Q: One lysine gives this site its character: a positive charge on a strand, close to greasy and aromatic neighbors. The target is a DUF3127 domain-containing protein from unclassified Mucilaginibacter, and the binder is a nanobody. Here are both chains.
Target sequence: MAILMDPITRKHVSRALFCFGFIAVSYGLLRREKAMKHTVVVIAKVTGFQHPKIDRTEVDIQYNYDGKMVNSDFSLRHPDSLKVNTKIRLLISSVYPTESQYIKYIGVENQ
Starting nanobody: EVQLVESGGGVVQPGGSLRLSCVASRISQLSDVMAWYRQTPGNQRDWLATITSSGRTYYADSVKGRFTVSRDNAKNTVYLQMNSLRPEDTALYYCRDNEDGYWGQGTLVTVSS

Folding the sequences together gives this model.
Amino acid sequence: MAILMDPITRKHVSRALFCFGFIAVSYGLLRREKAMKHTVVVIAKVTGFQHPKIDRTEVDIQYNYDGKMVNSDFSLRHPDSLKVNTKIRLLISSVYPTESQYIKYIGVENQ
Amino acid sequence: EVQLVESGGGVVQPGGSLRLSCVASRISQLSDVMAWYRQTPGNQRDWLATITSSGRTYYADSVKGRFTVSRDNAKNTVYLQMNSLRPEDTALYYCRDNEDGYWGQGTLVTVSS
Repeated sequence: MAILMDPITRKHVSRALFCFGFIAVSYGLLRREKAMKHTVVVIAKVTGFQHPKIDRTEVDIQYNYDGKMVNSDFSLRHPDSLKVNTKIRLLISSVYPTESQYIKYIGVENQ
Repeated sequence: EVQLVESGGGVVQPGGSLRLSCVASRISQLSDVMAWYRQTPGNQRDWLATITSSGRTYYADSVKGRFTVSRDNAKNTVYLQMNSLRPEDTALYYCRDNEDGYWGQGTLVTVSS
């Protein structure tokens, strides 16, 4: 016997799936909004590179925040002039200061 | 594949002003982090200014107080207002999508008597 849902049950399951997806997306958007509302600039040092995809480079970085050294990374296409020990300016969330998902690349620290 | 096109470069006297524009095409909206750079012959590109989608701005010390970056998200356009121009500001000026790493072709600014 095939597992078939009647039309009413199928409608409720479909609604539940859409609601769950909406709640999950909404939660993620609210968290990101909070994270990016309170940001600070840090000077980071490039410590390495990883290439998980053809068109993207994960740039490994190290910065000091609140007296603690943080090792993290961010993703960048065509990191043209970056090399190990390059100093760069990053925007990080002061709410989640060690979470790599909120890092934004500002520019190279001119030397 | 985003296309960035800079315009507004030209020849200006010291102390003068120019406004550069960078129009992004083939996207529905500007990336979150947009930036301006410049390059002189034989040198790497120097970062000048960055603007985020929330309107926050960041400047290199060499241009702070003289240059202003702005964006118009409805027009997919980033601007660089350059005031109090000096001969050392002579360079090829580039717009960059710092989120995805795409560069424009550059627009030449010459500051000369």
What meets that lysine at the start?

A: The lysine is the target's K104, and two acids of the binder, D32 in CDR1 and E99 in CDR3, form salt bridges with it, while the binder's V33 packs against it. Next to it, the target's I106 is covered by the binder's W47, T50 and Y58. Farther out, binder D100 pairs with the target's R56, and binder Y102 lies on the target's R77 and H78. Numbers simply count along each chain, without an antibody numbering scheme. All structures here are computed models, and whether each edit helps or hurts binding is likewise a calculation that no experiment has checked.

Q: Take T50W first. What does T50 do before the edit?

A: T50, in CDR2, packs on the target's I106 and its side chain hydrogen-bonds to that residue's backbone. The W50 candidate comes out far behind in the prediction, so the start remains the best design so far. The model no longer settles on a reliable placement for the complex. Tryptophan is much larger than threonine, so crowding at I106 is a likely reason.

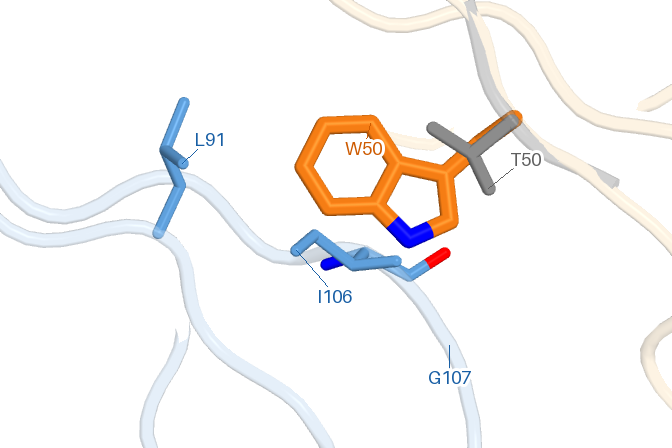
T50W laid onto the earlier design's pose, with the old side chain in gray, the new one in orange and the target's L91, I106 and G107 in blue. Here and below, any dashes link polar atoms that lie close in one sampled model; the text goes by what most predictions agree on, which may be fewer bonds.

Q: The next candidate is G101A+Y102F, at the tip of CDR3. What is there to disturb?

A: G101 only grazes the target's R77 and H78, whereas Y102 packs on both. The pair is inferior by the score, a plain step down, and the start is kept. A101 now packs on R77 and H78, but F102 has no lasting contact with the target. N98 gains a hydrogen bond to the backbone of the target's Y105. Losing the contact at 102 may outweigh those gains, though the two edits cannot be separated.

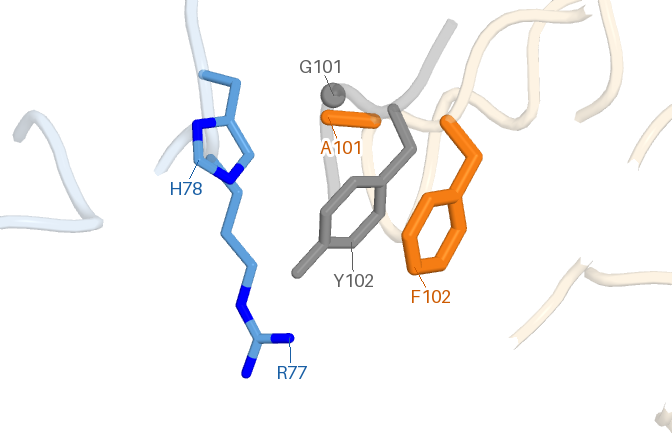
G101A and Y102F beside the target's R77 and H78.

Q: What about Y58D+Y59F in CDR2?

A: Y58 packs on the target's V41, L91 and I106, and the backbone of Y59 hydrogen-bonds to the target's R89. This candidate is about level with the start in the prediction, so nothing is carried forward. D58 gives up the greasy contacts and forms a salt bridge with R89. F59 holds no stable contact, and Y102 stops packing on R77. The new charge pairing probably offsets what is lost.

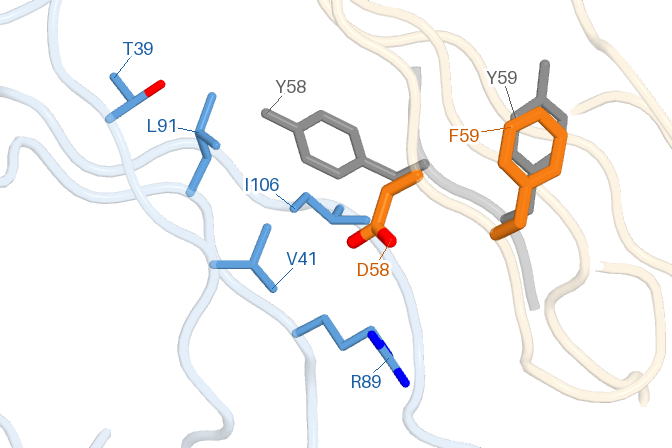
Y58D and Y59F near the target's T39, V41, R89, L91 and I106.

Q: Now A35S+E99I. One of these sits right at the lysine.

A: Yes, E99 makes a salt bridge with K104, while A35 has only slight contact with I106. By the model, the candidate is much less likely to bind, and the start stays in place. No dependable arrangement of the two chains emerges, so there are no new contacts to read. Isoleucine cannot pair with a lysine's charge, which probably contributes, but A35S may matter too.

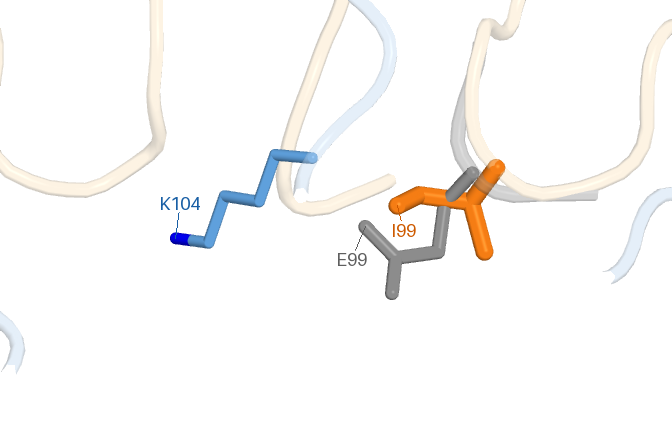
E99I beside the target's K104.

Q: And G101K+Y102L?

A: The old residues are the same glycine, grazing R77 and H78, and the same tyrosine packed on them. The result is a large predicted loss, leaving the start as the best design so far. The computed complex loses its definition. K101 would bring a positive charge toward the target's R77, a plausible source of repulsion, but L102 changes at the same time.

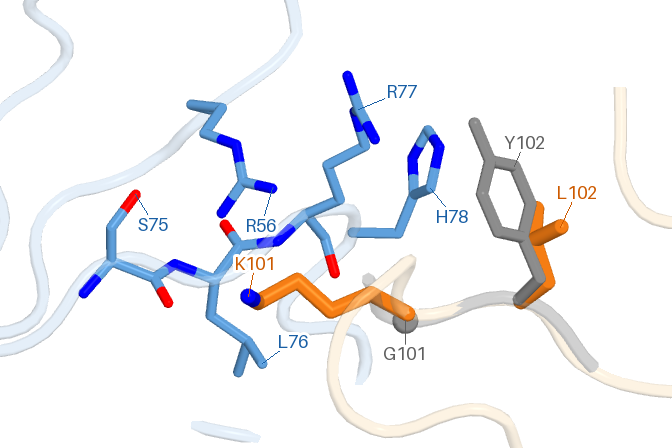
G101K and Y102L laid onto the earlier design's pose, with the target's R56, S75, L76, R77 and H78.

Q: D32Y+E99R changes both acids at K104 together. How does that fare?

A: Each acid has a salt bridge with K104 beforehand. The double edit falls far behind in the prediction, and the start is retained. The model finds no placement it can trust. The likely reason is charge: tyrosine is neutral, and arginine is positive like the lysine it would face.

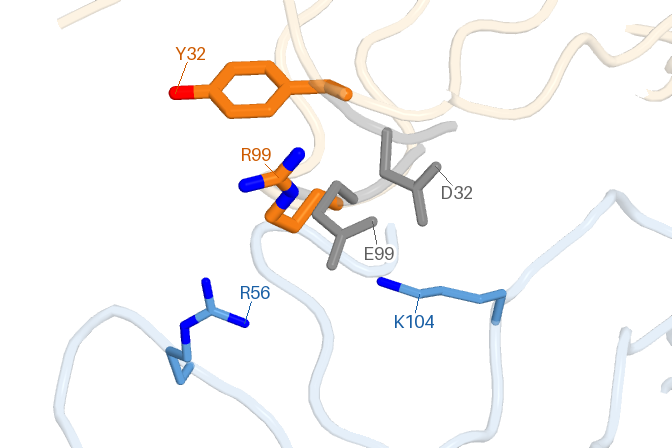
D32Y and E99R laid onto the earlier design's pose, with the target's R56 and K104.

Q: Next, V33A+G101T.

A: V33 packs on K104, and G101 skims R77 and H78. By the score this candidate is greatly inferior, so the start is still the one to build on. Again the pose is too uncertain to assign contacts. Alanine offers less surface than valine and threonine is bulkier than glycine; either change could be responsible.

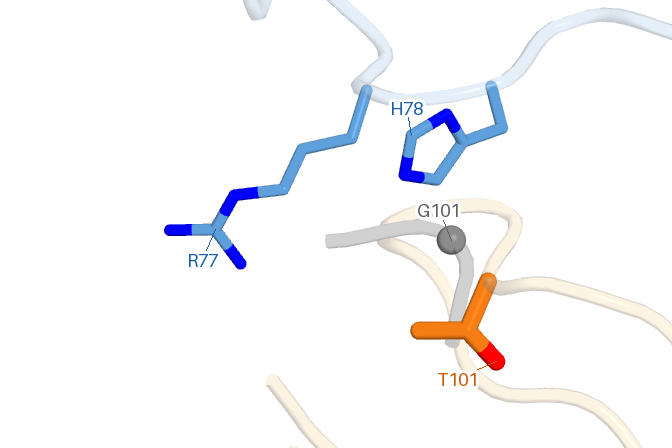
G101T near the target's R77 and H78.

Q: D32T+T50N touches both the lysine and I106. What does the model say?

A: D32 holds K104 by a salt bridge, and T50 both packs on I106 and hydrogen-bonds to its backbone. The candidate is far less likely to bind, by the model, and is not adopted. Its predicted pose is unreliable. Threonine at 32 removes the negative charge facing K104, a probable cost, although the share due to N50 is unknown.

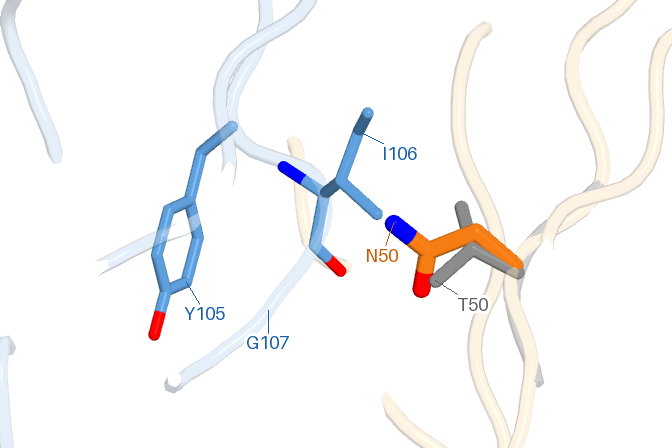
T50N laid onto the earlier design's pose, with the target's Y105, I106 and G107.

Q: What of two aromatics at once, V33Y+N98F?

A: V33 packs on K104. N98, in CDR3, packs on Y105, and its side chain hydrogen-bonds to the backbone of I106. A large predicted loss follows, and the start holds its place. No firm docking is left to describe. Phenylalanine's side chain cannot make N98's hydrogen bond, which may be part of the trouble, with Y33 as the other suspect.

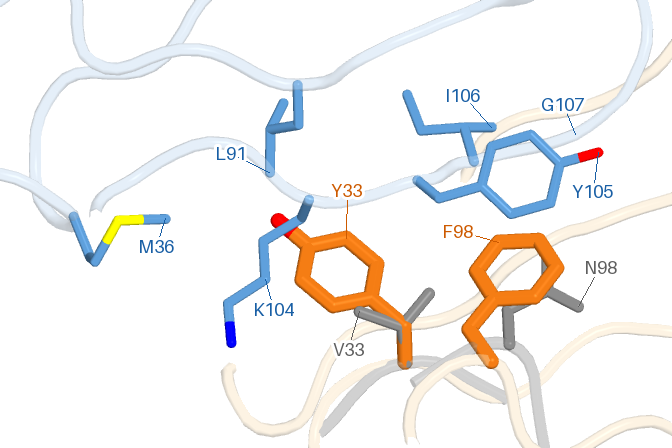
V33Y and N98F laid onto the earlier design's pose, with the target's M36, L91, K104, Y105, I106 and G107.

Q: N98R changes that asparagine alone. Does it do any better?

A: The starting contacts are those just described, with Y105 and the backbone of I106. N98R comes out far behind in the prediction, so the start is unchanged. With no companion edit, the loss belongs to this substitution. The modelled complex is not well defined; arginine is longer and positively charged, and probably does not suit a spot that held a compact, neutral amide.

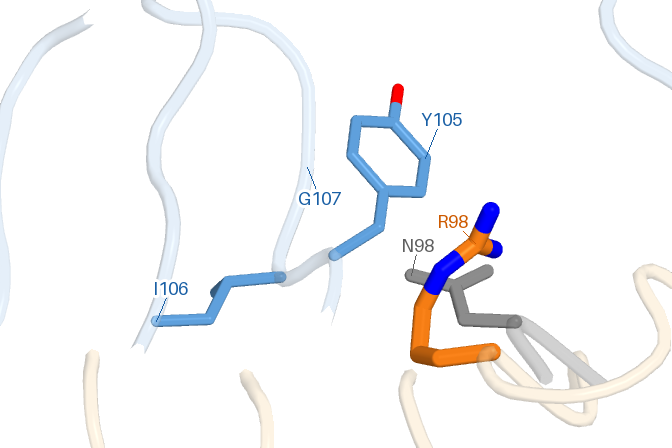
N98R near the target's Y105, I106 and G107.

Q: Then T52V+N98D, with an acid at 98?

A: T52 has no lasting contact with the target, while N98 has the contacts already given. This pair is inferior by the score, and by a wide margin; the start is kept. The prediction cannot place the binder with confidence. Aspartate is close to asparagine in size but negatively charged, so loss of the neutral amide is a reasonable suspicion, with T52V not ruled out.

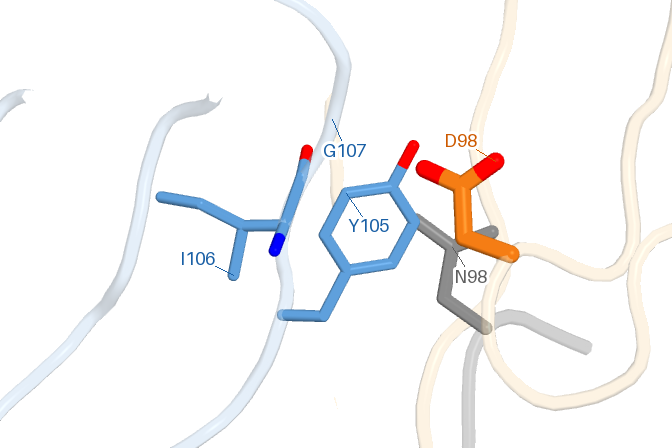
N98D near the target's Y105, I106 and G107.

Q: G101P is a single edit at the glycine. What happens?

A: G101 does no more than brush R77 and H78. Even so, proline there brings a large predicted loss, and the start remains the best design so far. No credible pose survives. Since the glycine touches so little, the cause may be backbone shape: proline is far more rigid than glycine.

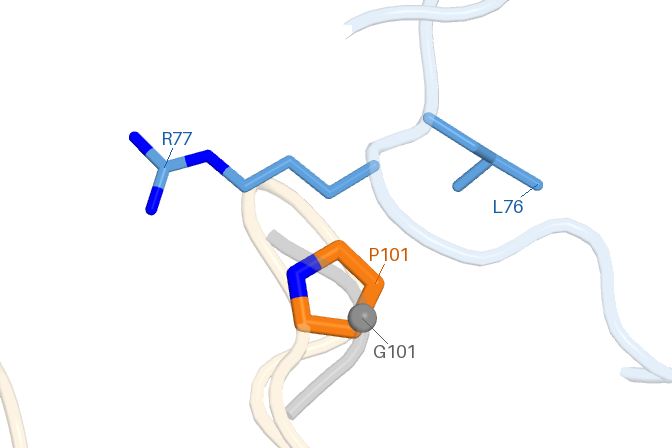
G101P near the target's L76 and R77.

Q: N98Q+Y102Q puts a glutamine at each of two CDR3 positions. What do they replace, and with what effect?

A: N98 packs on Y105 and bonds to the backbone of I106; Y102 packs on R77 and H78. The candidate comes out ahead in the prediction, a plain gain, and becomes the best design so far. Q98 keeps both of N98's interactions, Q102 hydrogen-bonds to H78, and D100 now packs on R77. Glutamine retains asparagine's amide, which probably explains why 98 tolerates it. The gain itself cannot be assigned to either edit.

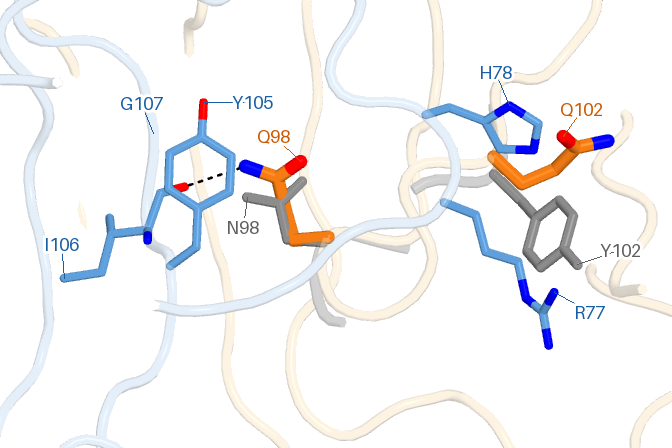
N98Q and Y102Q with the target's R77, H78, Y105, I106 and G107.

Q: On that new design, try R56L+Y58F. What are those residues doing now?

A: The binder's R56 hydrogen-bonds to the target's T39, and Y58 packs on V41 and I106. The edited version is more likely to bind, by the model; the improvement is plain, and both edits are carried forward. L56 has only a light touch on T39 and L91, while F58 packs on V41, L91 and I106. Phenylalanine is less polar than tyrosine, which likely suits that greasy patch, though L56 may also contribute.

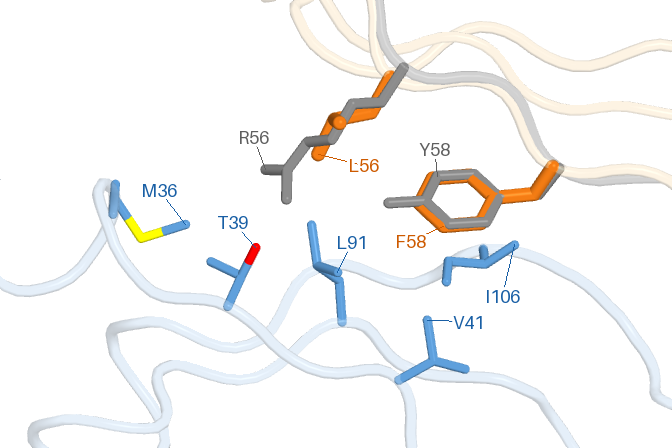
R56L and Y58F with the target's M36, T39, V41, L91 and I106.

Q: D32G+F58Y removes the acid and restores the tyrosine. Where does that leave the binder?

A: D32 has its salt bridge with K104, and F58 covers V41, L91 and I106. The candidate is inferior by the score, and heavily so; it is set aside. G32 has no stable contact with the target, Y58 keeps V41 and I106 but not L91, and Q102 loses its hydrogen bond to H78. The missing charge at K104 is a likely factor, but the edits are not isolated.

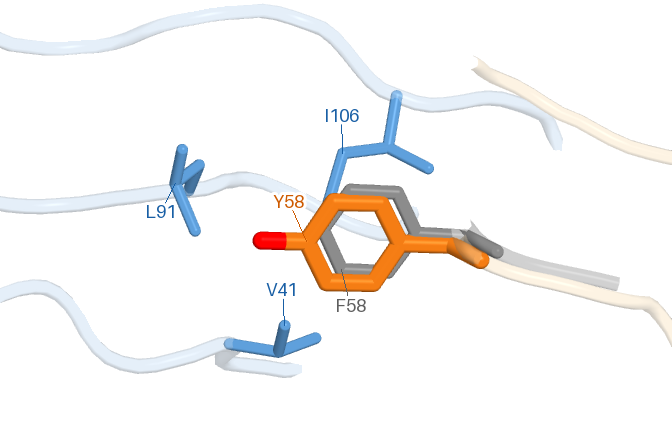
F58Y with the target's V41, L91 and I106.

Q: What about S28I+E99D?

A: S28 has no steady contact. In the best design so far, E99 is no longer listed in a salt bridge with K104; instead, its backbone hydrogen-bonds to the target's R56. The pair brings a predicted gain, clear but not large, and becomes the new best. D99 keeps that backbone bond, I28 still meets nothing on the target, and Y59 loses its backbone bond to R89. These contacts do not explain the gain.

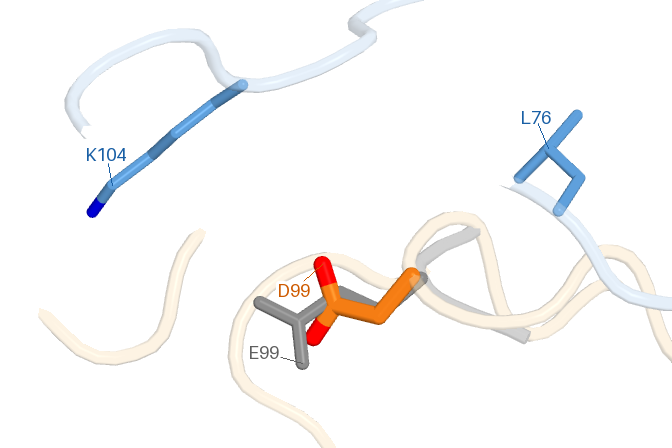
E99D near the target's L76 and K104.

Q: And Y59S, on top of that?

A: Y59 now has only marginal contact with R89. Y59S is superior by the score, a plain improvement, and is adopted. S59 has the same marginal contact, so the contacts give no reason for the gain. As a single edit, though, it earns the credit by itself.

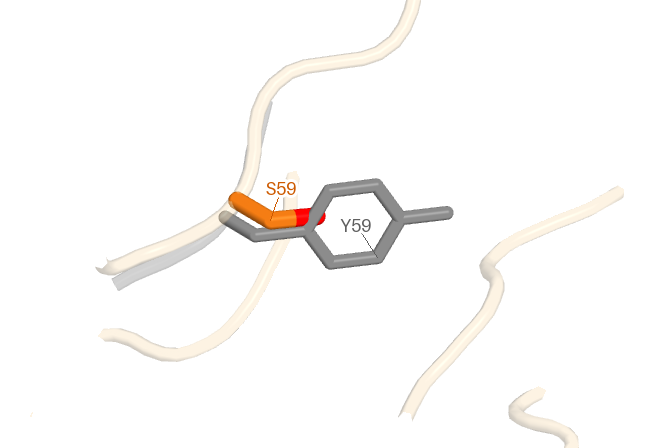
Y59S, with no target residue close enough to be drawn.

Q: Which design is the overall best, then?

A: It is the one carrying S28I, R56L, Y58F, Y59S, N98Q, E99D and Y102Q, and it comes out far ahead of the start in the prediction, with a confidently modelled interface.
Final nanobody: EVQLVESGGGVVQPGGSLRLSCVASRIIQLSDVMAWYRQTPGNQRDWLATITSSGLTFSADSVKGRFTVSRDNAKNTVYLQMNSLRPEDTALYYCRDQDDGQWGQGTLVTVSS

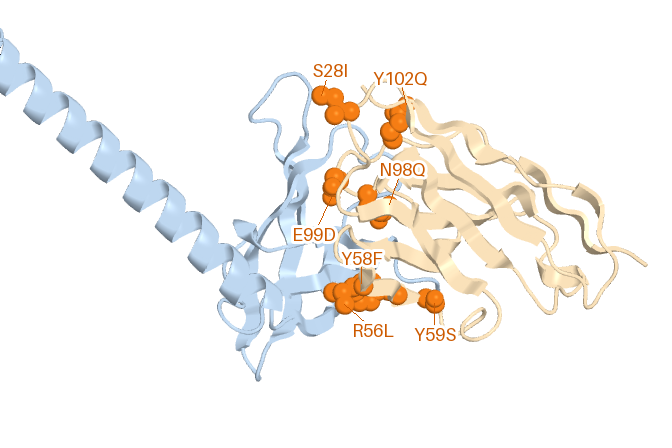
The whole final complex, with the target in pale blue, the binder in pale orange and the side chains that differ from the start as orange spheres.

Q: So what does this target want from a binder?

A: The predictions favor an acid at 32, facing K104. Tyrosine, threonine and glycine there all go with large losses, each time alongside another edit. Position 99 also seems to prefer an acid: aspartate appears in a gain, isoleucine and arginine in large losses. Valine at 33 is worth keeping against K104, since neither alanine nor tyrosine does well in its place, though both were tried with partners.

Around I106, a small threonine at 50 is favored; tryptophan alone is very costly, and asparagine fails in company. W47 packs there throughout and was never varied. Position 58 suits an aromatic, with phenylalanine reaching V41, L91 and I106, while aspartate can roughly break even by pairing with R89. Position 59 needs no large side chain, as serine is predicted to improve on tyrosine.

In CDR3, 98 calls for a neutral amide that can reach Y105 and the backbone of I106; avoid arginine, and be wary of aspartate and phenylalanine. At 102, glutamine's polar bond to H78 looks more useful than phenylalanine or leucine, though every edit there had a partner. Glycine at 101 is best left alone: proline by itself is badly predicted, and alanine, lysine and threonine all appear in losing pairs. D100 is worth retaining too, since its acid pairs with R56 and R77 of the target in the final model, although no replacement was tried.